User: Which surface of PqiC, a membrane integrity-associated transporter subunit from Rhodocyclales, does this 67-residue minibinder cover?

Target: MDNGIEQPGPQGATPSIVITQTNLPELIDRPQLVTRTANNQVRIKEQQRWGEPLRRAIPRVLAMELGRKLDSGRIVSVPIDAQRIDADFRLSLEVQRLEAVEGRGADADIVWRLESRHGKVVLGRSVLHEAERSVEPSALIAAQRRALAVIAAEIADQVRRWQEAAK

Starting binder: MSFNLPREFFEAFQEFVLEYLRRNGIDFDQVVLVQYPDGIKIVVYRDGGRTSEEYFIPLEKLEELLQ

Predicted structure:
């Protein structure tokens, strides 16, 4: 019998994460969806949008997904100034690929660096293909968002491992 | 060995994993490769992402494959 009620565990604090830097190819750093066709042509979809440039959208989506996965309201993105924000973890991103391929879906290749306040560092590189047969821009954007959600799951897993090791 | 393996290695390896799963009739929703400094983790998600299996290939074995 599922009642859907979640009991909070004995947690002193939820993890805080600051996403300090996001580097990506200039071609995709725009609010418009950029797609690749079956014959390898690049298209910019003027009427279909992420709603903001990907440099801002990617860390925002990751922050939201990490918050959901870690049950934390303390995950923020700071676009430029890596001020000395006091957080449990710092995350930086190097986006090698986040492509939308018409008729095939999304391809993601993102290097992420996670650093704890205690100086531990993990460098990871997540590579995946999110299948989507539609050529519709909204479906391709959804596939890119799903790819980011999967990458967030892997980063959240590393945070959990560090939290468990600290007990 | 360099942490930054070539893109074409990842593409070939991902395709190999996908073909293996298809050939053996294994349903999957998503396959993720996560490269760490000490190796590559392969995560296979199923049941709408609710279950997963993980496999790890240490760096020294990757170095053998690249020769």
């Amino acid at each position: 019998m599922d009642n859907g009620i979640e009991q909070p565990g004995p947690q002193g604090a939820t993890p805080s994460i600051v996403i300090t830097q996001t580097n990506l190819p200039e071609l995709i750093d725009r609010p418009q969806l950029v797609t690749r066709t079956a014959n390898n042509q690049v298209r910019i979809k003027e009427q279909q949008r992420w709603g903001e440039p990907l440099r801002r959208a990617i860390p925002r989506v990751l922050a939201m997904e990490l918050g959901r996965k870690l049950d934390s309201g303390r995950i923020v993105s700071v676009p430029i100034d890596a001020q000395r924000i006091d957080a449990d973890f710092r995350l930086s991103l190097e986006v090698q690929r986040l492509e939308a391929v018409e008729g095939r879906g999304a391809d993601a290749d993102i290097v992420w660096r996670l650093e704890s306040r205690h100086g531990k560092v993990v460098l990871g590189r997540s590579v995946l293909h999110e299948a989507e047969r539609s050529v519709e821009p909204s479906a391709l954007i959804a596939a890119q968002r799903r790819a980011l959600a999967v990458i967030a799951a892997e980063i959240a897993d590393q945070v959990r491992r560090w939290q468990e090791a600290a007990k | 060995m360099s942490f930054n393996l070539p893109r074409e290695f990842f593409e070939a390896f991902q395709e190999f994993v996908l073909e293996y799963l298809r050939r053996n009739g294994i349903d999957f929703d998503q396959v993720v490769l996560v490269q760490y400094p000490d190796g590559i983790k392969i995560v296979v998600y199923r049941d709408g992402g609710r279950t997963s299996e993980e496999y790890f290939i240490p760096l020294e074995k990757l170095e053998e494959l690249l020769q």

Advisor: It covers the edge of a beta sheet, pairing its first strand with the target strand running from Val122 to Ala131. On one side, the binder's first helix lies over target Arg97, Arg125 and Val127. On the other, its strands meet target Trp112, Leu128 and a helix bearing Val150 and Glu154. All structures and binding effects here are computed, not measured.

User: What does valine 43 to threonine, in the binder's second strand, do?

Advisor: It is predicted to destabilize the complex, so the starting sequence remains the working design. Valine only grazes target Glu154. Threonine is similar in size but more polar, and the variant cannot be placed reliably, so contacts offer no explanation.

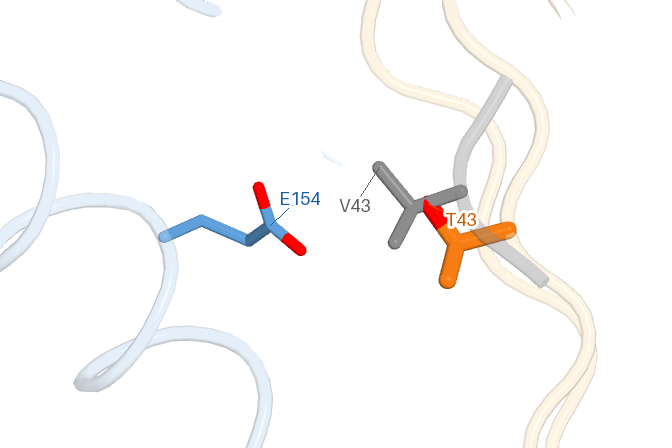
Binder valine 43 to threonine near target Glu154, with the old side chain gray, the new one orange and the target blue. Here and below, any dashes link polar atoms that lie close in one sampled model; the description keeps to bonds found in a majority of the models.

User: And glutamine 30 to valine, in the first strand?

Advisor: Predicted affinity increases, and this becomes the working design. Glutamine hydrogen-bonds to target Glu130 and the backbone of His129. Valine instead rests against target Leu128, while binder Tyr45 gains contact with target Val150. The nonpolar packing seems to outweigh the lost bonds.

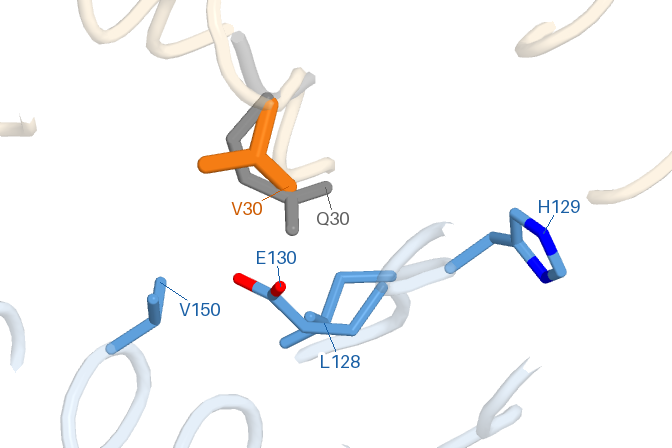
Binder glutamine 30 to valine, with target Leu128, His129, Glu130 and Val150.

User: What about valine 30 to arginine, together with serine 52 to lysine in the third strand?

Advisor: The pair is predicted to bind better, and both are carried forward. Binder Arg30 keeps the contact with target Leu128, reaches Val150 and forms a salt bridge with Glu130 as the binder shifts. Neither residue at binder position 52 touches the target steadily. That suggests arginine matters more, though this variant cannot separate the two.

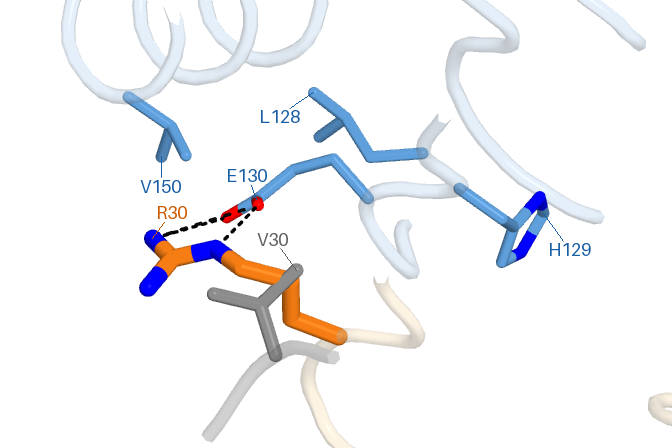
Binder valine 30 to arginine, with target Leu128, His129, Glu130 and Val150.

User: How does tyrosine 36 to phenylalanine, in the first strand, fare?

Advisor: Predicted affinity is about the same, so tyrosine stays. It has no stable contact in the working design, whereas phenylalanine settles against target Trp112, Val122 and Gly124. The binder also moves, and its Arg7 loses a hydrogen bond to target Gln96, so gains and losses may cancel.

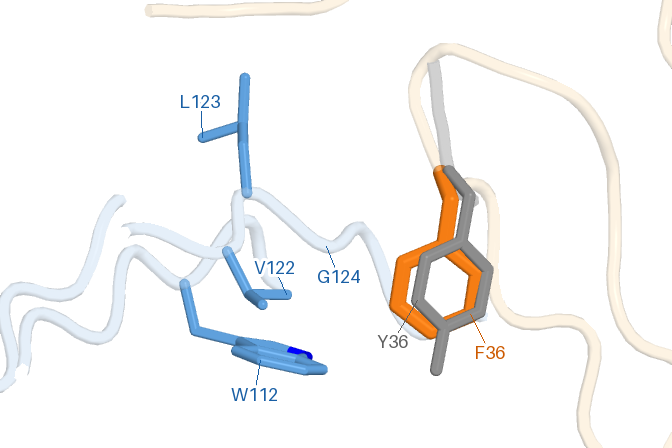
Binder tyrosine 36 to phenylalanine near target Trp112, Val122 and Gly124, with the old binder overlaid on the new pose.

User: Glutamine 14 to lysine, in the first helix?

Advisor: That is a large predicted loss, and it is dropped. Glutamine hydrogen-bonds to target Asp107 and lies against His129, while lysine hardly reaches His129 and the binder shifts. Lysine may be a poor fit because it adds positive charge to an arginine-rich face without replacing those contacts.

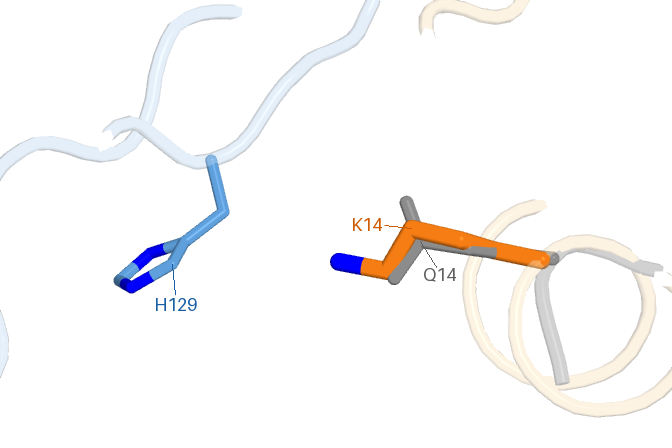
Binder glutamine 14 to lysine near target His129, with the old binder overlaid on the new pose.

User: What happens with valine 32 to leucine, in the first strand?

Advisor: The variant is predicted to bind worse, so valine remains. Both touch target Leu128, and leucine also reaches Ser126 and Glu154. More contact need not mean a better fit: the smaller, beta-branched valine probably suits this strand position better.

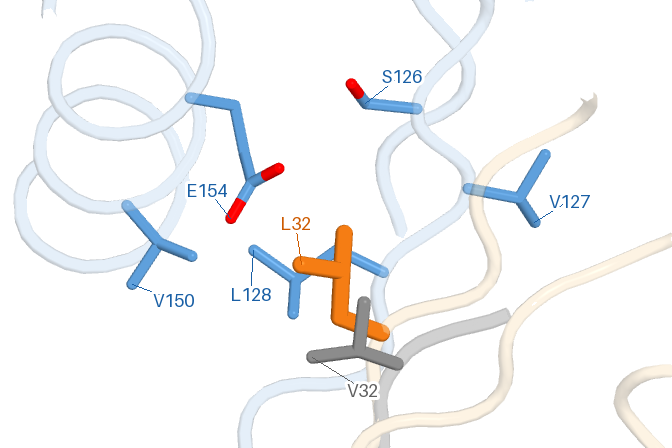
Binder valine 32 to leucine, with target Ser126, Leu128, Val150 and Glu154.

User: And arginine 7 to aspartate, in the first helix?

Advisor: Predicted affinity decreases, and arginine is retained. Although close to the positive target residues Arg36 and Arg97, it packs against Arg97, bonds to the Gln96 backbone and pairs with Glu99. Aspartate trades these for a salt bridge to target Arg125, and binder Glu11 loses its bridge to target Arg97. Relieving the repulsion apparently does not cover the cost.

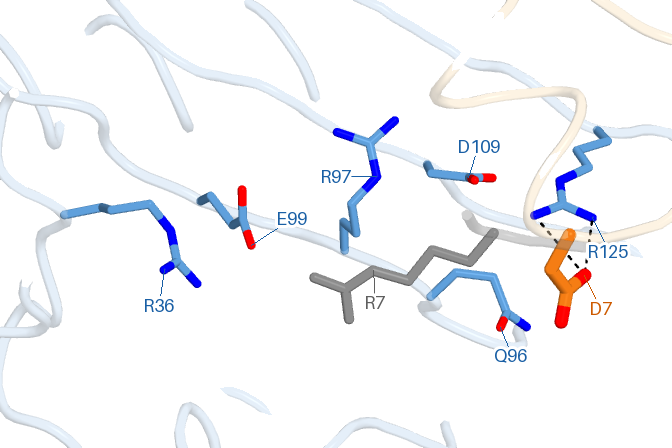
Binder arginine 7 to aspartate, with target Arg36, Gln96, Arg97, Glu99 and Arg125.

User: What of valine 31 to isoleucine, in the first strand?

Advisor: It is predicted to destabilize the complex and is set aside. Valine makes a backbone hydrogen bond with target His129. With isoleucine, the binder shifts and that bond gives way to a faint contact with target Leu128, suggesting that extra bulk disturbs the strand pairing.

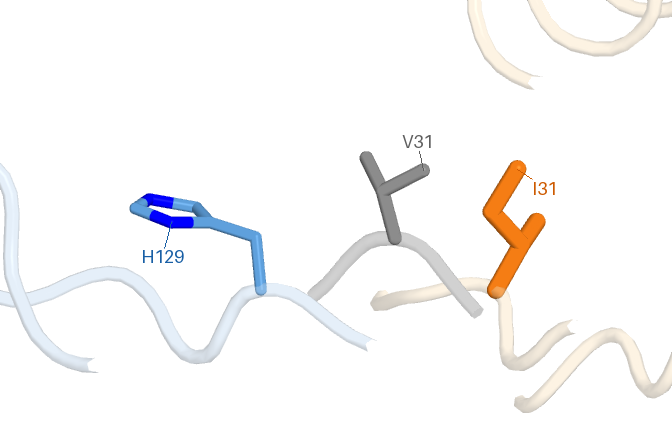
Binder valine 31 to isoleucine, beside target His129.

User: Glutamine 35 to tyrosine, further along that strand?

Advisor: This substitution is predicted to stabilize the complex and joins the working design. Glutamine only brushes target Arg125. In a shifted pose, tyrosine pairs with that residue's backbone and lies across target Arg125 and Val127. Its broad ring plausibly helps hold the strands together.

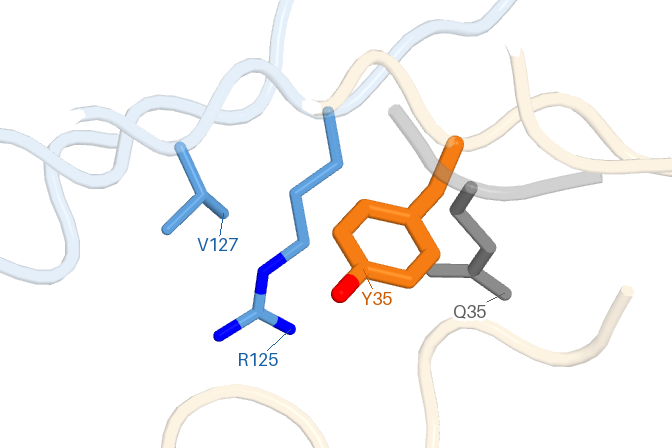
Binder glutamine 35 to tyrosine, with target Arg125 and Val127.

User: What does arginine 30 to glutamate do?

Advisor: Predicted affinity decreases sharply, so arginine stays. The salt bridge to target Glu130 and the packing against Val150 both disappear, leaving two negative charges close together. This supports the idea that the charge of target Glu130 shapes the preference here.

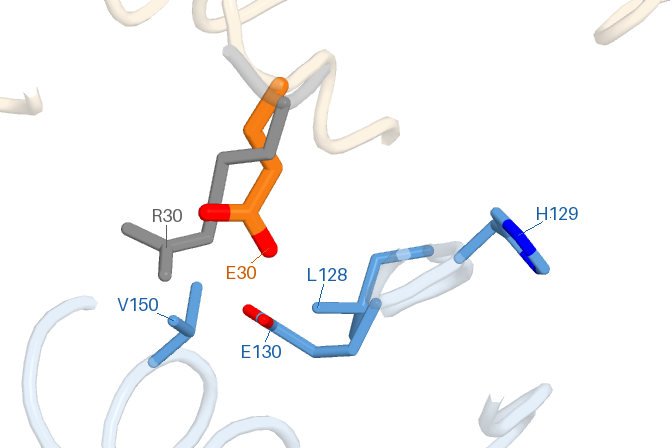
Binder arginine 30 to glutamate, with target Leu128, His129, Glu130 and Val150.

User: How about leucine 33 to phenylalanine with tyrosine 36 to phenylalanine, both in the first strand?

Advisor: Predicted binding is essentially unchanged, and neither is kept. Binder position 33 retains its backbone bond to target Val127. Binder Tyr36 by now rests on target Trp112, Val122 and Gly124, and phenylalanine does likewise, so the hydroxyl looks dispensable.

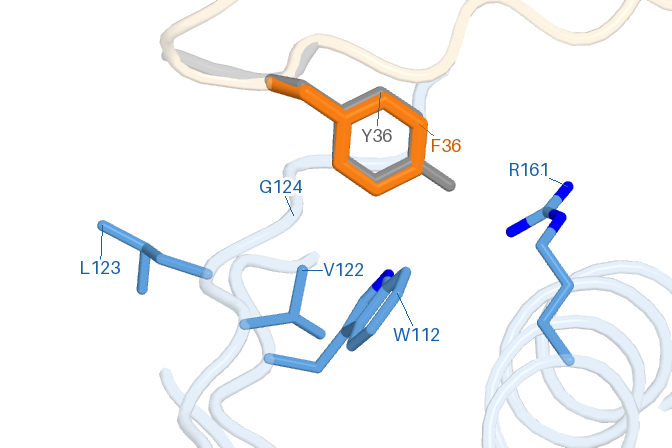
Binder tyrosine 36 to phenylalanine, with target Trp112, Val122 and Gly124.

User: And leucine 33 to isoleucine alone?

Advisor: It is predicted to bind about as well, so leucine remains. Either residue bonds to the backbone of target Val127 through its own backbone, which may explain the tolerance for different nonpolar side chains.

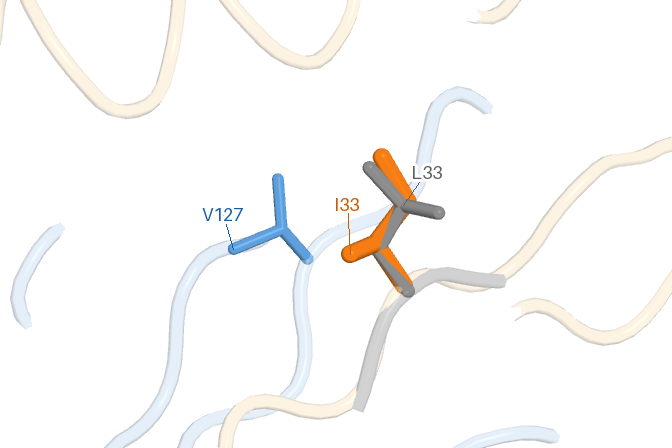
Binder leucine 33 to isoleucine, beside target Val127.

User: Tyrosine 36 to glutamine, plus tyrosine 45 to leucine in the second strand?

Advisor: Together they bring a large predicted loss, and both tyrosines stay. Binder position 36 leaves target Trp112, Val122 and Gly124 and merely skims Leu123, while binder position 45 nearly loses touch with target Val150. Lost aromatic packing is a likely cause, but the share of each substitution is unknown.

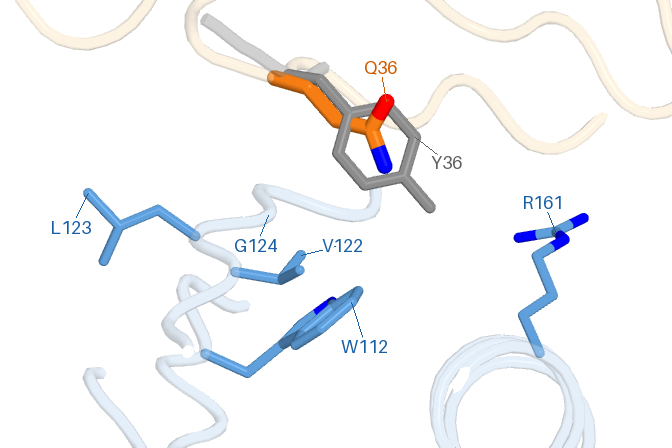
Binder tyrosine 36 to glutamine, with target Trp112, Val122, Leu123 and Gly124.

User: What about glutamine 14 to isoleucine?

Advisor: It gives a predicted gain and enters the working design. At this stage glutamine sits only loosely by target Val127, Leu128 and His129. Isoleucine packs against the first two, binder Phe10 regains target Val127, and binder Glu15 pairs with target Arg104. A compact nonpolar side chain seems to suit this patch better than glutamine or lysine.

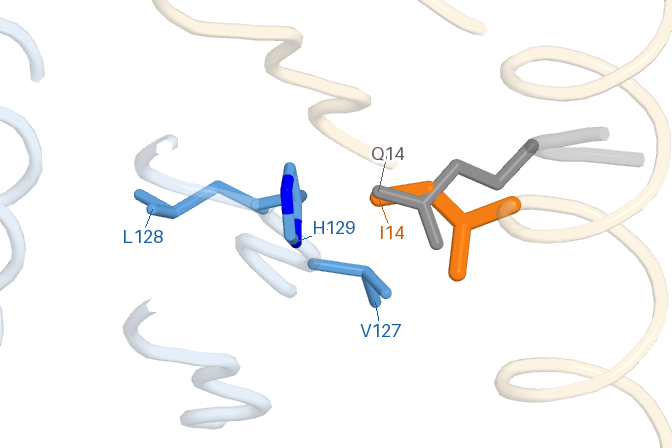
Binder glutamine 14 to isoleucine, with target Val127, Leu128 and His129.

User: Glutamate 11 to aspartate, in the same helix?

Advisor: Predicted affinity holds level, and glutamate is retained. The shorter aspartate keeps the salt bridge to target Arg97 but no longer packs against it, and sits near the like-charged target Asp109. Preserving the bridge may be enough.

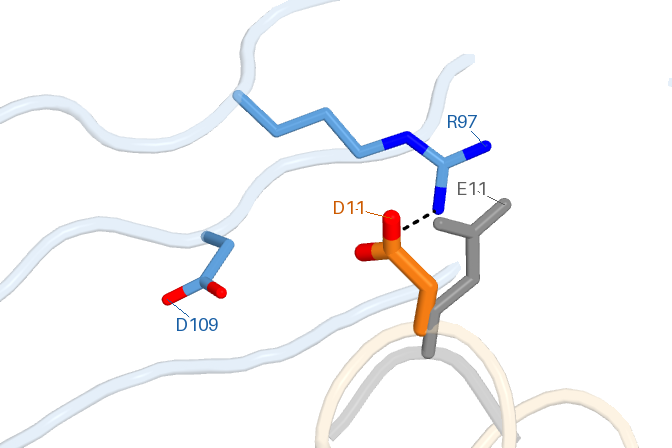
Binder glutamate 11 to aspartate, with target Arg97 and Asp109.

User: And valine 34 to lysine, in the first strand?

Advisor: That variant is predicted to bind worse and is not kept. Valine packs against target Glu154, which lysine scarcely touches despite its opposite charge. Binder Tyr35 also loses its backbone bond to target Arg125, so the strand pairing may be loosened.

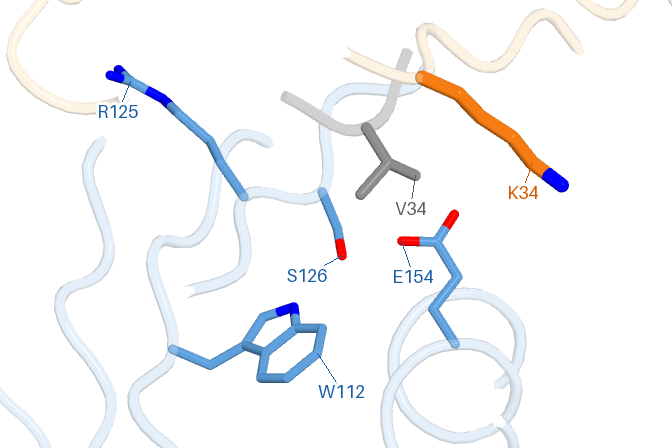
Binder valine 34 to lysine, with target Trp112, Arg125, Ser126 and Glu154.

User: Which design ranks best overall?

Advisor: The one with glutamine 14 to isoleucine, glutamine 30 to arginine, glutamine 35 to tyrosine and serine 52 to lysine. It is predicted to bind far better than the start, with a confidently modelled interface.

Final binder: MSFNLPREFFEAFIEFVLEYLRRNGIDFDRVVLVYYPDGIKIVVYRDGGRTKEEYFIPLEKLEELLQ

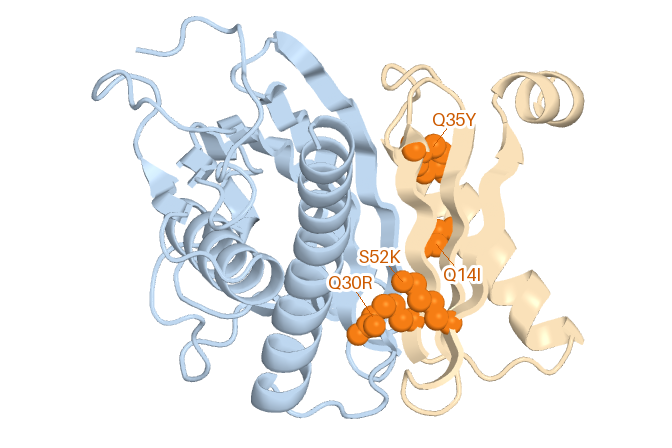
The whole final complex, with the target pale blue, the binder pale orange and the side chains that differ from the start as orange spheres.

User: So what does this target want from a binder?

Advisor: The predictions favor an intact strand pairing, with binder positions 29, 31, 33 and 35 bonded to the backbones of target Ala131, His129, Val127 and Arg125. Along that binder strand, they favor arginine at 30 facing target Glu130, valines at 31, 32 and 34, tyrosine at 35 over target Arg125, and probably an aromatic ring at 36 against target Trp112. Binder position 33 tolerates other nonpolar residues. On the binder's helix, they favor arginine at 7, either acidic residue at 11 for target Arg97, and isoleucine at 14 against target Val127.

The binder changes they disfavor are negative charge at 7 or 30, lysine at 14 or 34, extra bulk at 31 or 32, threonine at 43, and removing the rings at 36 and 45 together.